# Variants of a nanobody against the HicA toxin of Brevibacterium aurantiacum

The target is a HicA family toxin from Brevibacterium aurantiacum, part of a type II toxin-antitoxin system; the sequence used may be one domain of it. The binder is a nanobody of 120 residues. Nobody has measured binding here: every structure, contact and outcome below is computed by a structure prediction model. Residues are numbered sequentially along each chain, not by an antibody scheme.

Target sequence: MKPQKSKDVKKFIKSQGWTFIRQGRGSHELWGNPETGVKAPIPFGHKEISAGVLEEIEKLLPTNVPKEWK

Starting design: QVQLQESGGGLVQPGGSLRLSCTASESIVNIISTGWYRQISGKERELVARIYFGFGFLDYSDSVKGRFTITRDNTKNTVYLQMNSLKRGDTAVYYCNAGEKVRRRFYDIWGQGTQVTVSS

Backbone model:
Amino acid sequence: MKPQKSKDVKKFIKSQGWTFIRQGRGSHELWGNPETGVKAPIPFGHKEISAGVLEEIEKLLPTNVPKEWK
Amino acid sequence: QVQLQESGGGLVQPGGSLRLSCTASESIVNIISTGWYRQISGKERELVARIYFGFGFLDYSDSVKGRFTITRDNTKNTVYLQMNSLKRGDTAVYYCNAGEKVRRRFYDIWGQGTQVTVSS
């Protein structure tokens, strides 16, 4: 898993039905998918999202992240 | 088939405390979250507190923030809800929940519920 730009991660999770819920602590925003009920605090205040965070996001998706991210 | 068993409910005075426990009958391999919901009489079931195993994320409803604490004991397949400063409005049936993802689908496992009554 390679780090990805926050704007690209936002675009992708929106395509998967995720929406912004509220601002979280520090650099984190709370996002979730209302259809599945999952939520995650994602550090979108940073320019890039780390590989570790992307792996945790992928666990909460009904699909895999794009192949080019790996 | 995994079953969730709640315990620790009961009658308590306003301002009092209770600790709820929920034990799974076996390990849930594809678990992504566990938590507590409640149903106040005449209302829909609502979130109380939930642990997501990724991110270290704890999700509390606004009505319980600062009063309730969710914790997990990984070695016992058990999740706890410490309920402090209880109010009459906390009277409800409390349900344990586990969320799992199997392949590409999300599933909920529910307990049968335990009654919490806050009354003098």

In its predicted pose, the starting design uses all three CDRs. In CDR1, I32 rests on target L60. In CDR2, Y52 hydrogen-bonds to the backbone of target G37 and K39 and packs on V38 and K39; F55 fills a patch formed by A40, P41, E56, I57 and L60; F57 covers L30, K39 and P41; and D59 forms a salt bridge with K39. In CDR3, K101 hydrogen-bonds to the backbone of target E58, K59 and L61, R104 does the same at P62 while packing on it, and F106 lies against T36, V38, L60, L61 and P62. One framework residue, K65, sits near target R22, which carries the same charge. Each variant below is compared with the working design, the best binder so far.

1. The first variant is Y52F/D59Q/R104G. On this prediction, the three mutations together would make binding far weaker. The model finds no pose it trusts, so no new contacts can be read. The old ones suggest a reason: phenylalanine lacks the hydroxyl that let Y52 hydrogen-bond, glutamine has no charge to pair with target K39, and glycine has no side chain to reach P62. Their shares cannot be separated, and the starting design remains the working design.

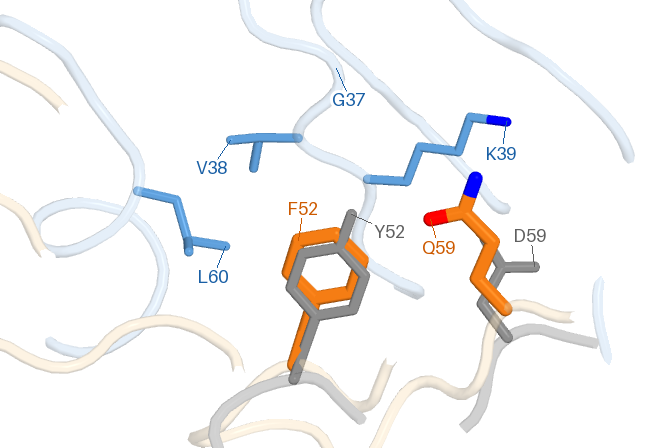
Close-up of Y52F and D59Q beside target residues G37, V38, K39 and L60, with the old side chains in gray, the new ones in orange and the target in blue. Only one of the repeated predictions is pictured each time, with dashes for its possible hydrogen bonds; the text follows the consensus of the predictions, so the two can differ.

2. The next variant is R104P/F106N, which is likely a severe setback by the model's reckoning. Again no reliable pose emerges. Both positions serve the same stretch of target, R104 at P62 and F106 across T36, V38, L60, L61 and P62. Asparagine is smaller and more polar than phenylalanine, so it probably suits that largely greasy surface poorly. The working design stays as it was.

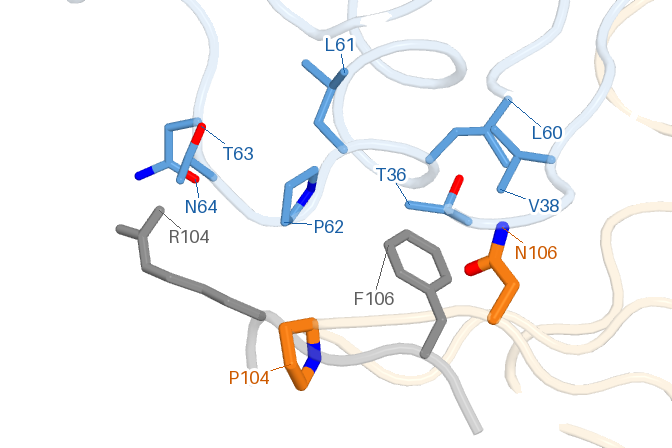
Close-up of R104P and F106N near target residues T36, V38, L60, L61 and P62.

3. This variant combines F55L, F57W and D59E. Judged against the running best, it is predicted to confer greatly diminished binding to the target. The interface is not resolved with any confidence. F55 and F57 had covered neighboring patches that meet at target P41, and D59 had paired with K39. Glutamate keeps the negative charge, so lost charge cannot be the reason; altered side-chain size at all three positions may be. The working design is not replaced.

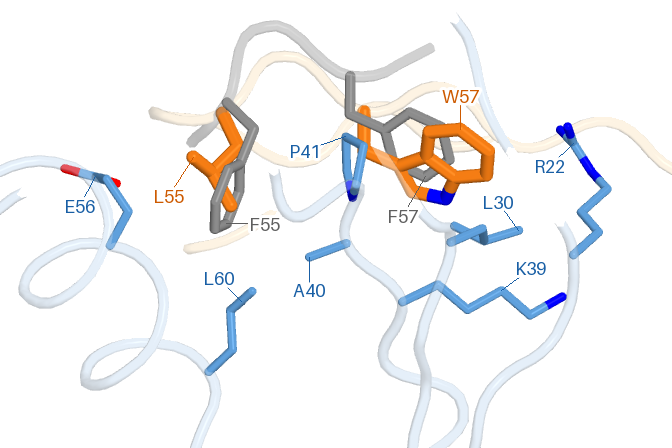
Close-up of F55L and F57W near target residues L30, K39, A40, P41, E56 and L60.

4. It is R104Y/F106Y that is being evaluated, and the resulting binder is predicted to be a far looser binder of the target than the running best. No dependable placement is found for either tyrosine. R104Y removes a positive charge that had sat at target P62, while F106Y adds a polar hydroxyl to a ring that had packed on V38, L60 and L61. Either change could hurt, and the pair does not say which. The starting design is kept.

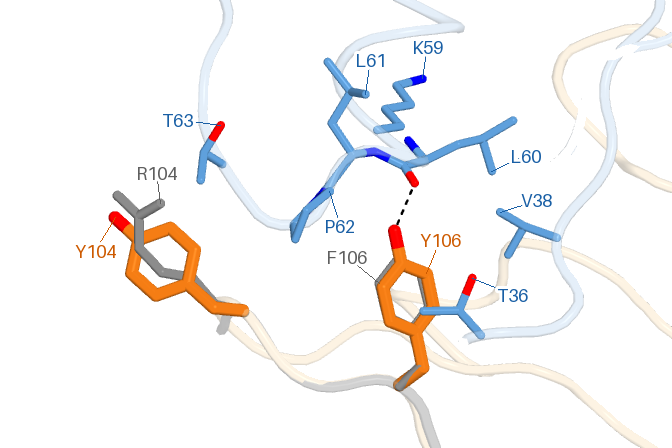
Close-up of R104Y and F106Y near target residues T36, V38, K59, L60, L61 and P62.

5. The mutations here are I32Y, F57Y and R105K. On this prediction, they would make binding stronger, by a plain margin, and the variant becomes the working design. Y32 still packs on target L60 and now also on V38. Y57 keeps the contacts F57 had with L30, K39 and P41, and residue 105 has no steady contact before or after. K65 is no longer crowded by the like charge of target R22. The larger side chain at 32 may help, but the three mutations arrive together.

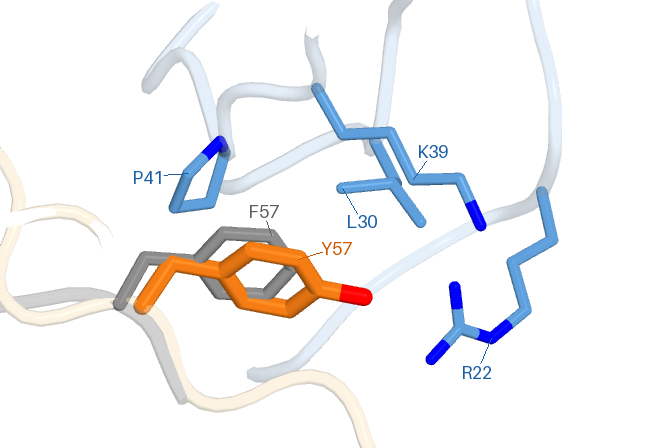
Close-up of F57Y near target residues R22, L30, K39 and P41.

6. With Y52F/D59Y/F106W, the variant is likely a setback, and the predicted loss is large. No pose can be trusted. Before the change, Y52 held the backbone of target G37 and K39, D59 paired with K39, and F106 packed along T36, V38, L60, L61 and P62. The loss of negative charge at 59 is a reasonable suspect, as is the bulk of tryptophan at 106. The working design is still the one from variant 5.

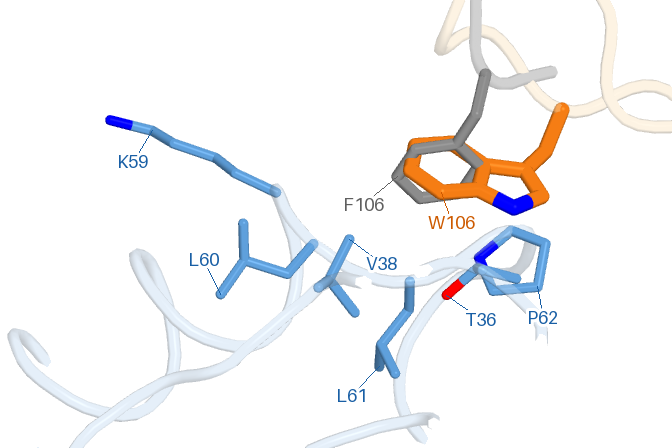
Close-up of F106W near target residues T36, V38, K59, L60, L61 and P62.

7. This variant carries G56S, R104K and F106V. Judged against the running best, it is predicted to confer improved binding to the target, and it is carried forward. The whole pose shifts. V106 gives up the broad packing of F106 for a backbone-to-backbone hydrogen bond with target T36 and packing on G37 and V38. K104 still packs on P62, and S56 makes no steady contact. Y52 trades its hydrogen bonds to G37 and K39 for packing on P41, Y32 gains one to the backbone of K39, and F55 reaches V53. The smaller valine may allow the closer backbone approach, though no single mutation can be credited.

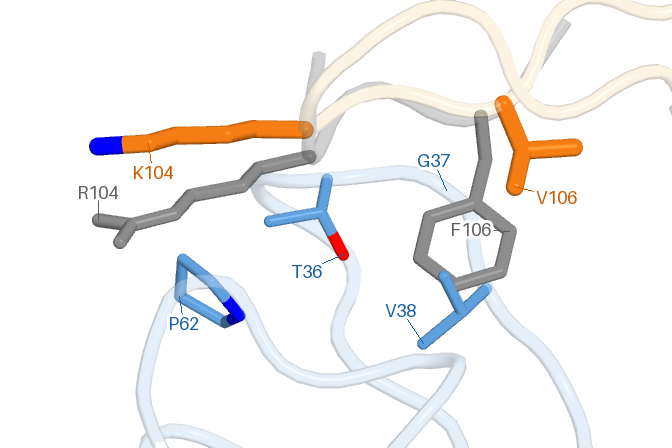
Close-up of R104K and F106V near target residues T36, G37, V38 and P62, with the old binder laid onto the new pose.

8. It is Y52D/Y57R/K104N that is being evaluated, and the resulting binder is predicted to be a much looser binder of the target than the running best. Confidence in the pose collapses. In the working design, Y52 packs on target L30, K39 and P41, while Y57 hydrogen-bonds to the backbone of R25 and packs on R25, H28 and P41. Arginine at 57 would put positive charge beside R25, a likely source of repulsion. The working design is retained.

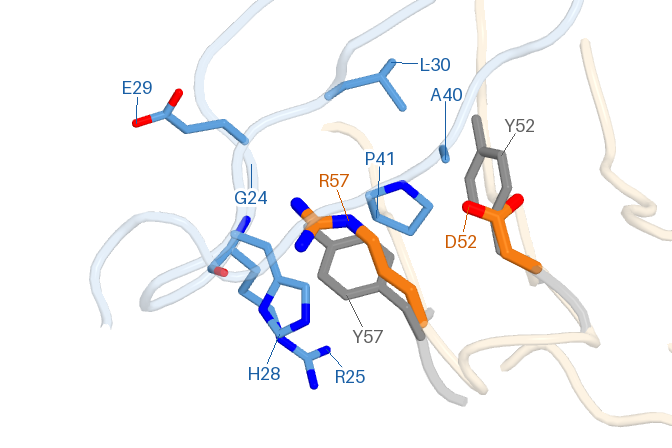
Close-up of Y52D and Y57R near target residues R25, H28, L30, A40 and P41, with the variant laid onto the earlier design's pose.

9. Here the mutations are I31V, K104R and V106F. On this prediction, they would make binding no different. R104 hydrogen-bonds to the backbone of target P62, and K101 gains a bond to the backbone of L61. Against that, F106 packs on T36, V38 and L60 but loses the backbone bond to T36, and Y32 loses its bond to K39. Residue 31 touches nothing steadily. Gains and losses probably offset each other, and the working design does not change.

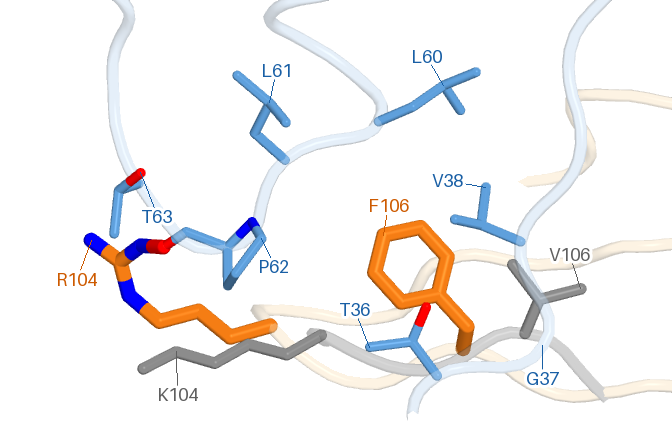
Close-up of K104R and V106F near target residues T36, G37, V38, L60, L61 and P62.

10. Next comes Y52R/G54D/Y57H, likely a setback, with a large predicted loss. The model cannot place the binder with confidence. Y52 and Y57 had both packed on target P41, and G54 had only grazed E56. Aspartate at 54 would bring negative charge toward E56, and arginine at 52 positive charge toward K39, so repulsion is a plausible cause. The design from variant 7 is still the one to beat.

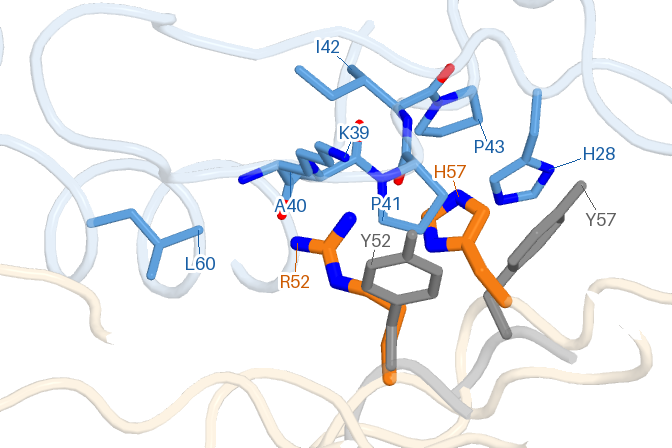
Close-up of Y52R and Y57H near target residues H28, K39, A40, P41 and L60, with the variant laid onto the earlier design's pose.

11. This variant joins L58I to G99R. Judged against the running best, it is predicted to confer improved binding to the target, and it becomes the working design. I58 only skims target R25, as L58 did. R99 now packs on K39, where glycine had no side chain to offer, although the two positive charges sit close. K101 gains a hydrogen bond to the backbone of L61, and F55 loses its contact with I57. The added reach at 99 may outweigh the charge clash, but L58I came with it.

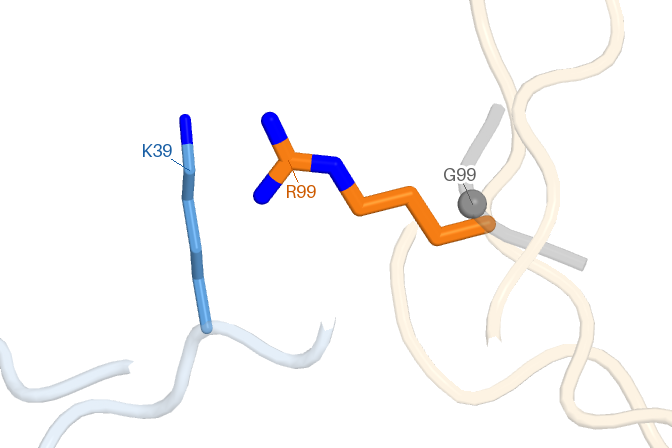
Close-up of G99R near target residue K39.

12. It is G54N/R103G/Y107V that is being evaluated, and the resulting binder is predicted to be a far looser binder of the target than the running best. N54 packs on target E56, which G54 hardly reached. Residues 103 and 107 have no steady contact before or after. Y52 loses A40, and R99 loses K39. Those losses seem too modest to account for so large a drop. The working design stands.

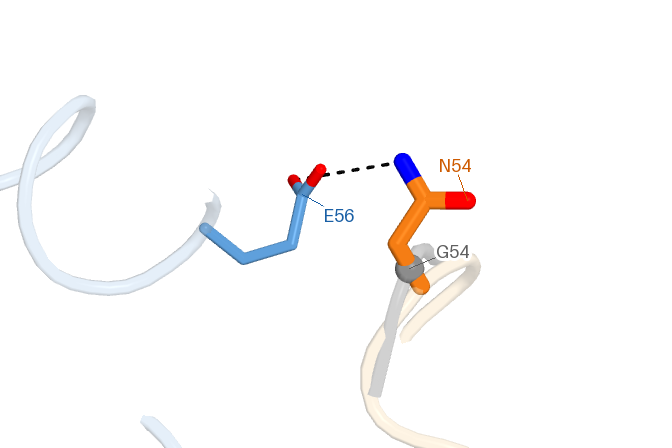
Close-up of G54N near target residue E56.

13. The variant Y32I/Y57F/V106F is next. On this prediction, it would make binding far weaker. The pose shifts: I32 keeps L60 but loses the hydrogen bond to K39, F57 leaves R25 and H28 for L30 and K39, and F106 moves to L60, L61 and P62. Y52 regains its bonds to the backbone of G37 and K39, yet D59 loses its salt bridge with target R22. Both tyrosine replacements remove a hydroxyl, a likely part of the loss. The working design is unchanged.

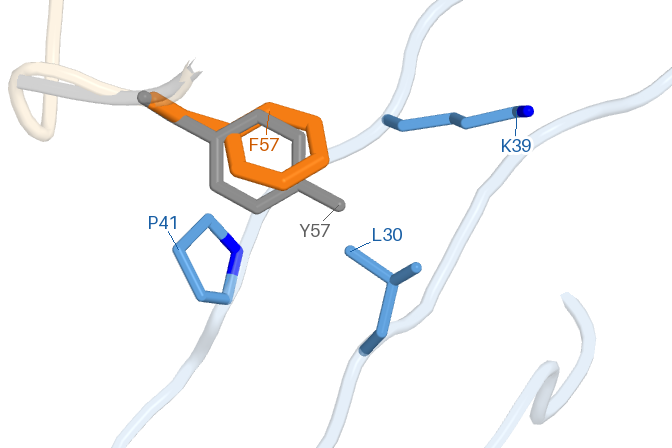
Close-up of Y57F near target residues L30, K39 and P41, with the old binder laid onto the new pose.

14. With G54N/Y107V/D108K, the variant is likely a wash in the model's view. N54 again packs on target E56, and residues 107 and 108 make no steady contact. F55 gains a hydrogen bond from its own backbone to H28, and Y57 adds packing on G24. G54N and Y107V also appeared in variant 12, so neither is damaging in every setting. These small gains bring no predicted benefit, and the working design is kept.

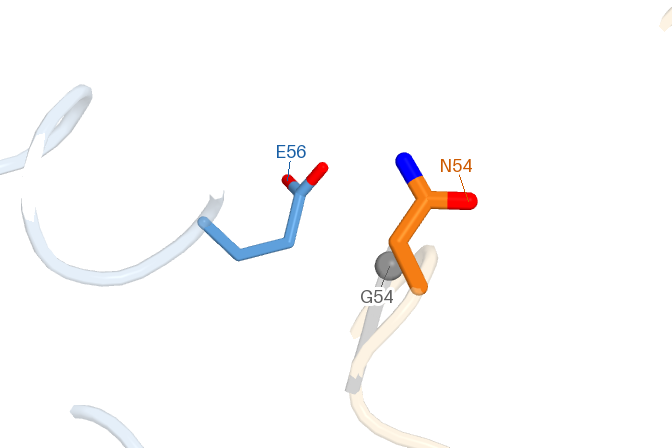
Close-up of G54N near target residue E56.

15. This variant is G54N/R103G. Judged against the running best, it is predicted to confer greatly diminished binding to the target. The contacts do not explain it: N54 packs on E56, K105 gains T36, and residue 103 has no steady partner either way. Variant 14 tolerated G54N without R103G, which casts suspicion on R103G, perhaps because glycine makes the loop more flexible. The working design is not displaced.

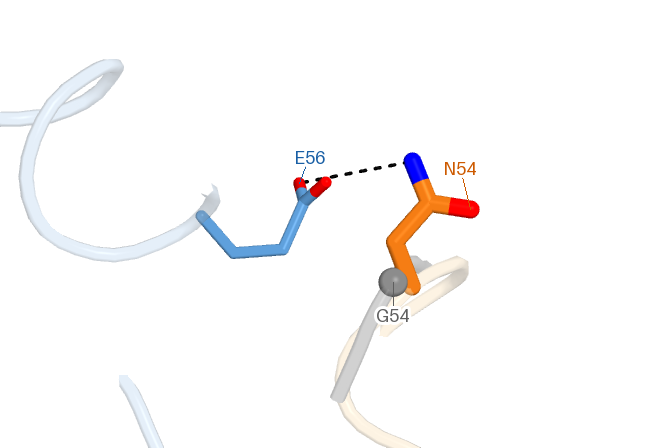
Close-up of G54N near target residue E56, here from the variant G54N/R103G.

16. It is Y32L/R99Y/K104I that is being evaluated, and the resulting binder is predicted to be as tight a binder of the target as the running best. L32 packs on K59 and L60 but loses the bond to K39. Y99 packs on V38 and K39 and hydrogen-bonds to the K39 backbone, without arginine's like charge. I104 only brushes L61 and P62, K101 loses L60 and L61, and V106 swaps its T36 bond for packing on L60. These changes plausibly balance, and the working design remains.

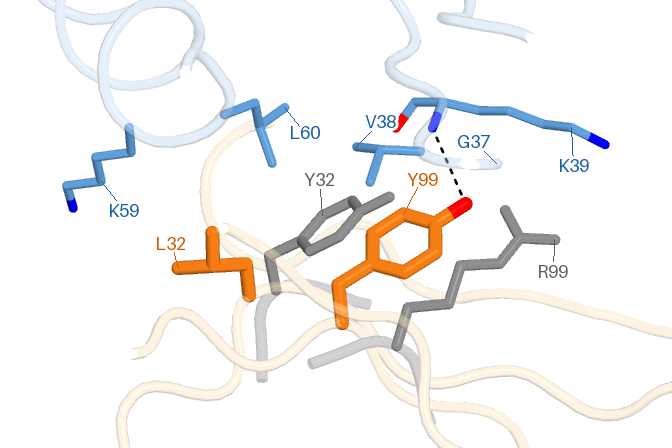
Close-up of Y32L and R99Y near target residues G37, V38, K39, K59 and L60.

17. The mutations Y52F, Y57H and R99M are tested together. On this prediction, they would make binding far weaker. No credible pose is returned. Y52 had packed on target A40 and P41, Y57 had bonded to the backbone of R25 and packed on R25, H28 and P41, and R99 had packed on K39. Histidine's smaller ring may fill the space at 57 less well. The working design holds its place.

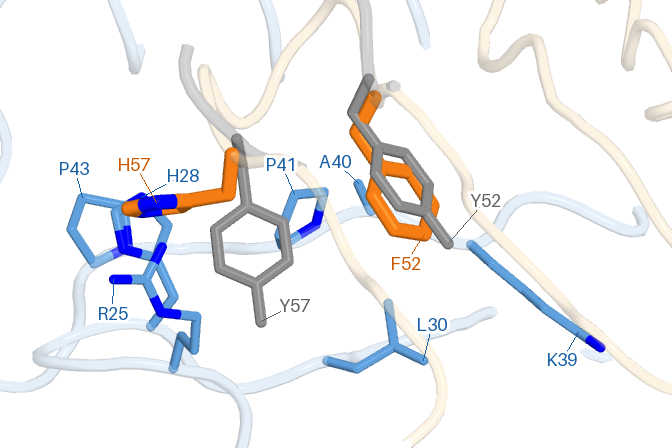
Close-up of Y52F and Y57H near target residues R25, H28, L30, K39, A40 and P41, with the variant laid onto the earlier design's pose.

18. Next is G54N/F55P/Y57S, likely a setback, and a large one on the model's reading. The binder cannot be placed reliably. F55 had packed on A40, P41, V53, E56 and L60, and Y57 on R25, H28 and P41. Proline and serine are much smaller and carry no aromatic ring, so lost packing is the probable reason. The design from variant 11 continues as the working design.

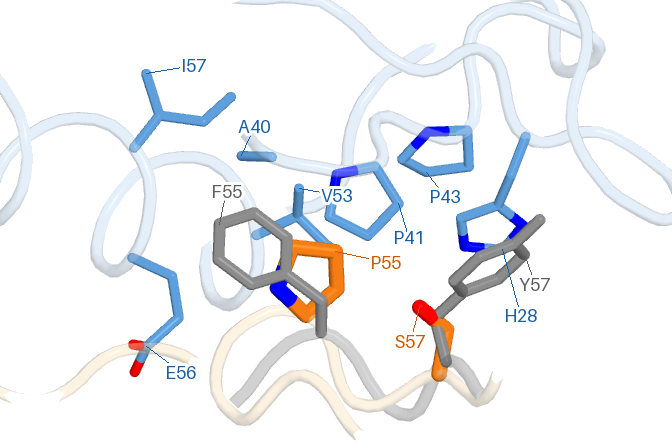
Close-up of F55P and Y57S near target residues H28, A40, P41, V53, E56 and I57, with the variant laid onto the earlier design's pose.

19. This variant is Y57F/R99G/K105R. Judged against the running best, it is predicted to confer greatly diminished binding to the target. F57 keeps its packing on R25, H28 and P41 but loses the hydrogen bond to the R25 backbone. G99 no longer touches K39, K101 loses its bond to L61, and R105 only grazes T36. F55 regains I57, which does not compensate. The missing hydroxyl at 57 and missing side chain at 99 are both likely contributors. The working design is unchanged.

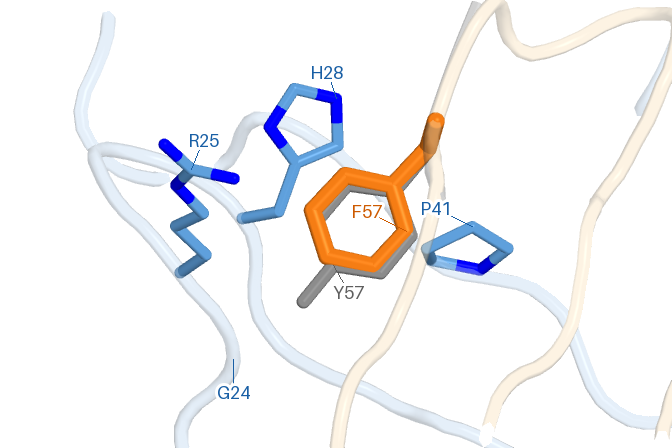
Close-up of Y57F near target residues G24, R25, H28 and P41.

The overall best is therefore the design from variant 11, predicted to bind far more tightly than the starting design. It carries I32Y, G56S, F57Y, L58I, G99R, R104K, R105K and F106V.

Final design: QVQLQESGGGLVQPGGSLRLSCTASESIVNIYSTGWYRQISGKERELVARIYFGFSYIDYSDSVKGRFTITRDNTKNTVYLQMNSLKRGDTAVYYCNAREKVRKKVYDIWGQGTQVTVSS

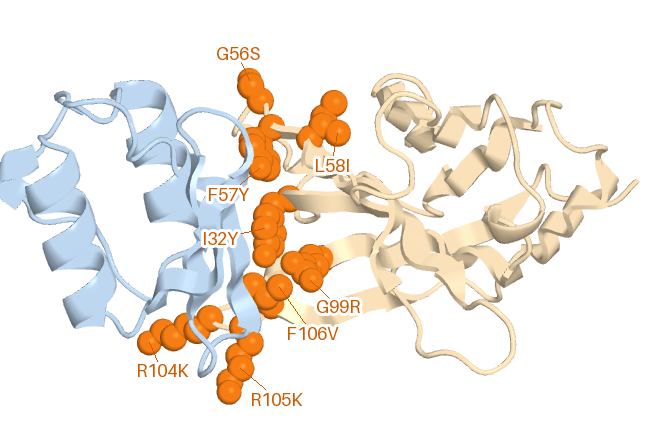
The whole final complex, with the target in pale blue, the binder in pale orange and the side chains that differ from the start as orange spheres.

What does this target want from a binder? The predictions favor an aromatic CDR2 set against the target's A40 and P41. Tyrosine at 52 and phenylalanine at 55 were never replaced without a large predicted loss, though always alongside other mutations. At 57, tyrosine is favored: it packs on R25, H28 and P41 and bonds to the R25 backbone, and every variant that replaced it fell far behind. Aspartate at 59 pairs with K39 in the starting pose and R22 in the final one; glutamine, glutamate and tyrosine all appeared in failing combinations.

Elsewhere the demands are looser. Position 32 accepts tyrosine or leucine against L60. Position 99 favors a side chain that can lie on K39, and tyrosine does as well there as arginine in the one combination that tried it. Position 104, at P62, tolerates lysine, arginine or isoleucine, but glycine, proline, tyrosine and asparagine came with large losses. At 106, valine suits the final pose; phenylalanine held level once and failed once, in different company. K101, never varied, reaches the backbone near L61.

The predictions advise against adding positive charge near R25, shrinking the CDR2 aromatics, or placing glycine at 103, although that last warning rests on comparing combinations rather than on a test of the mutation alone.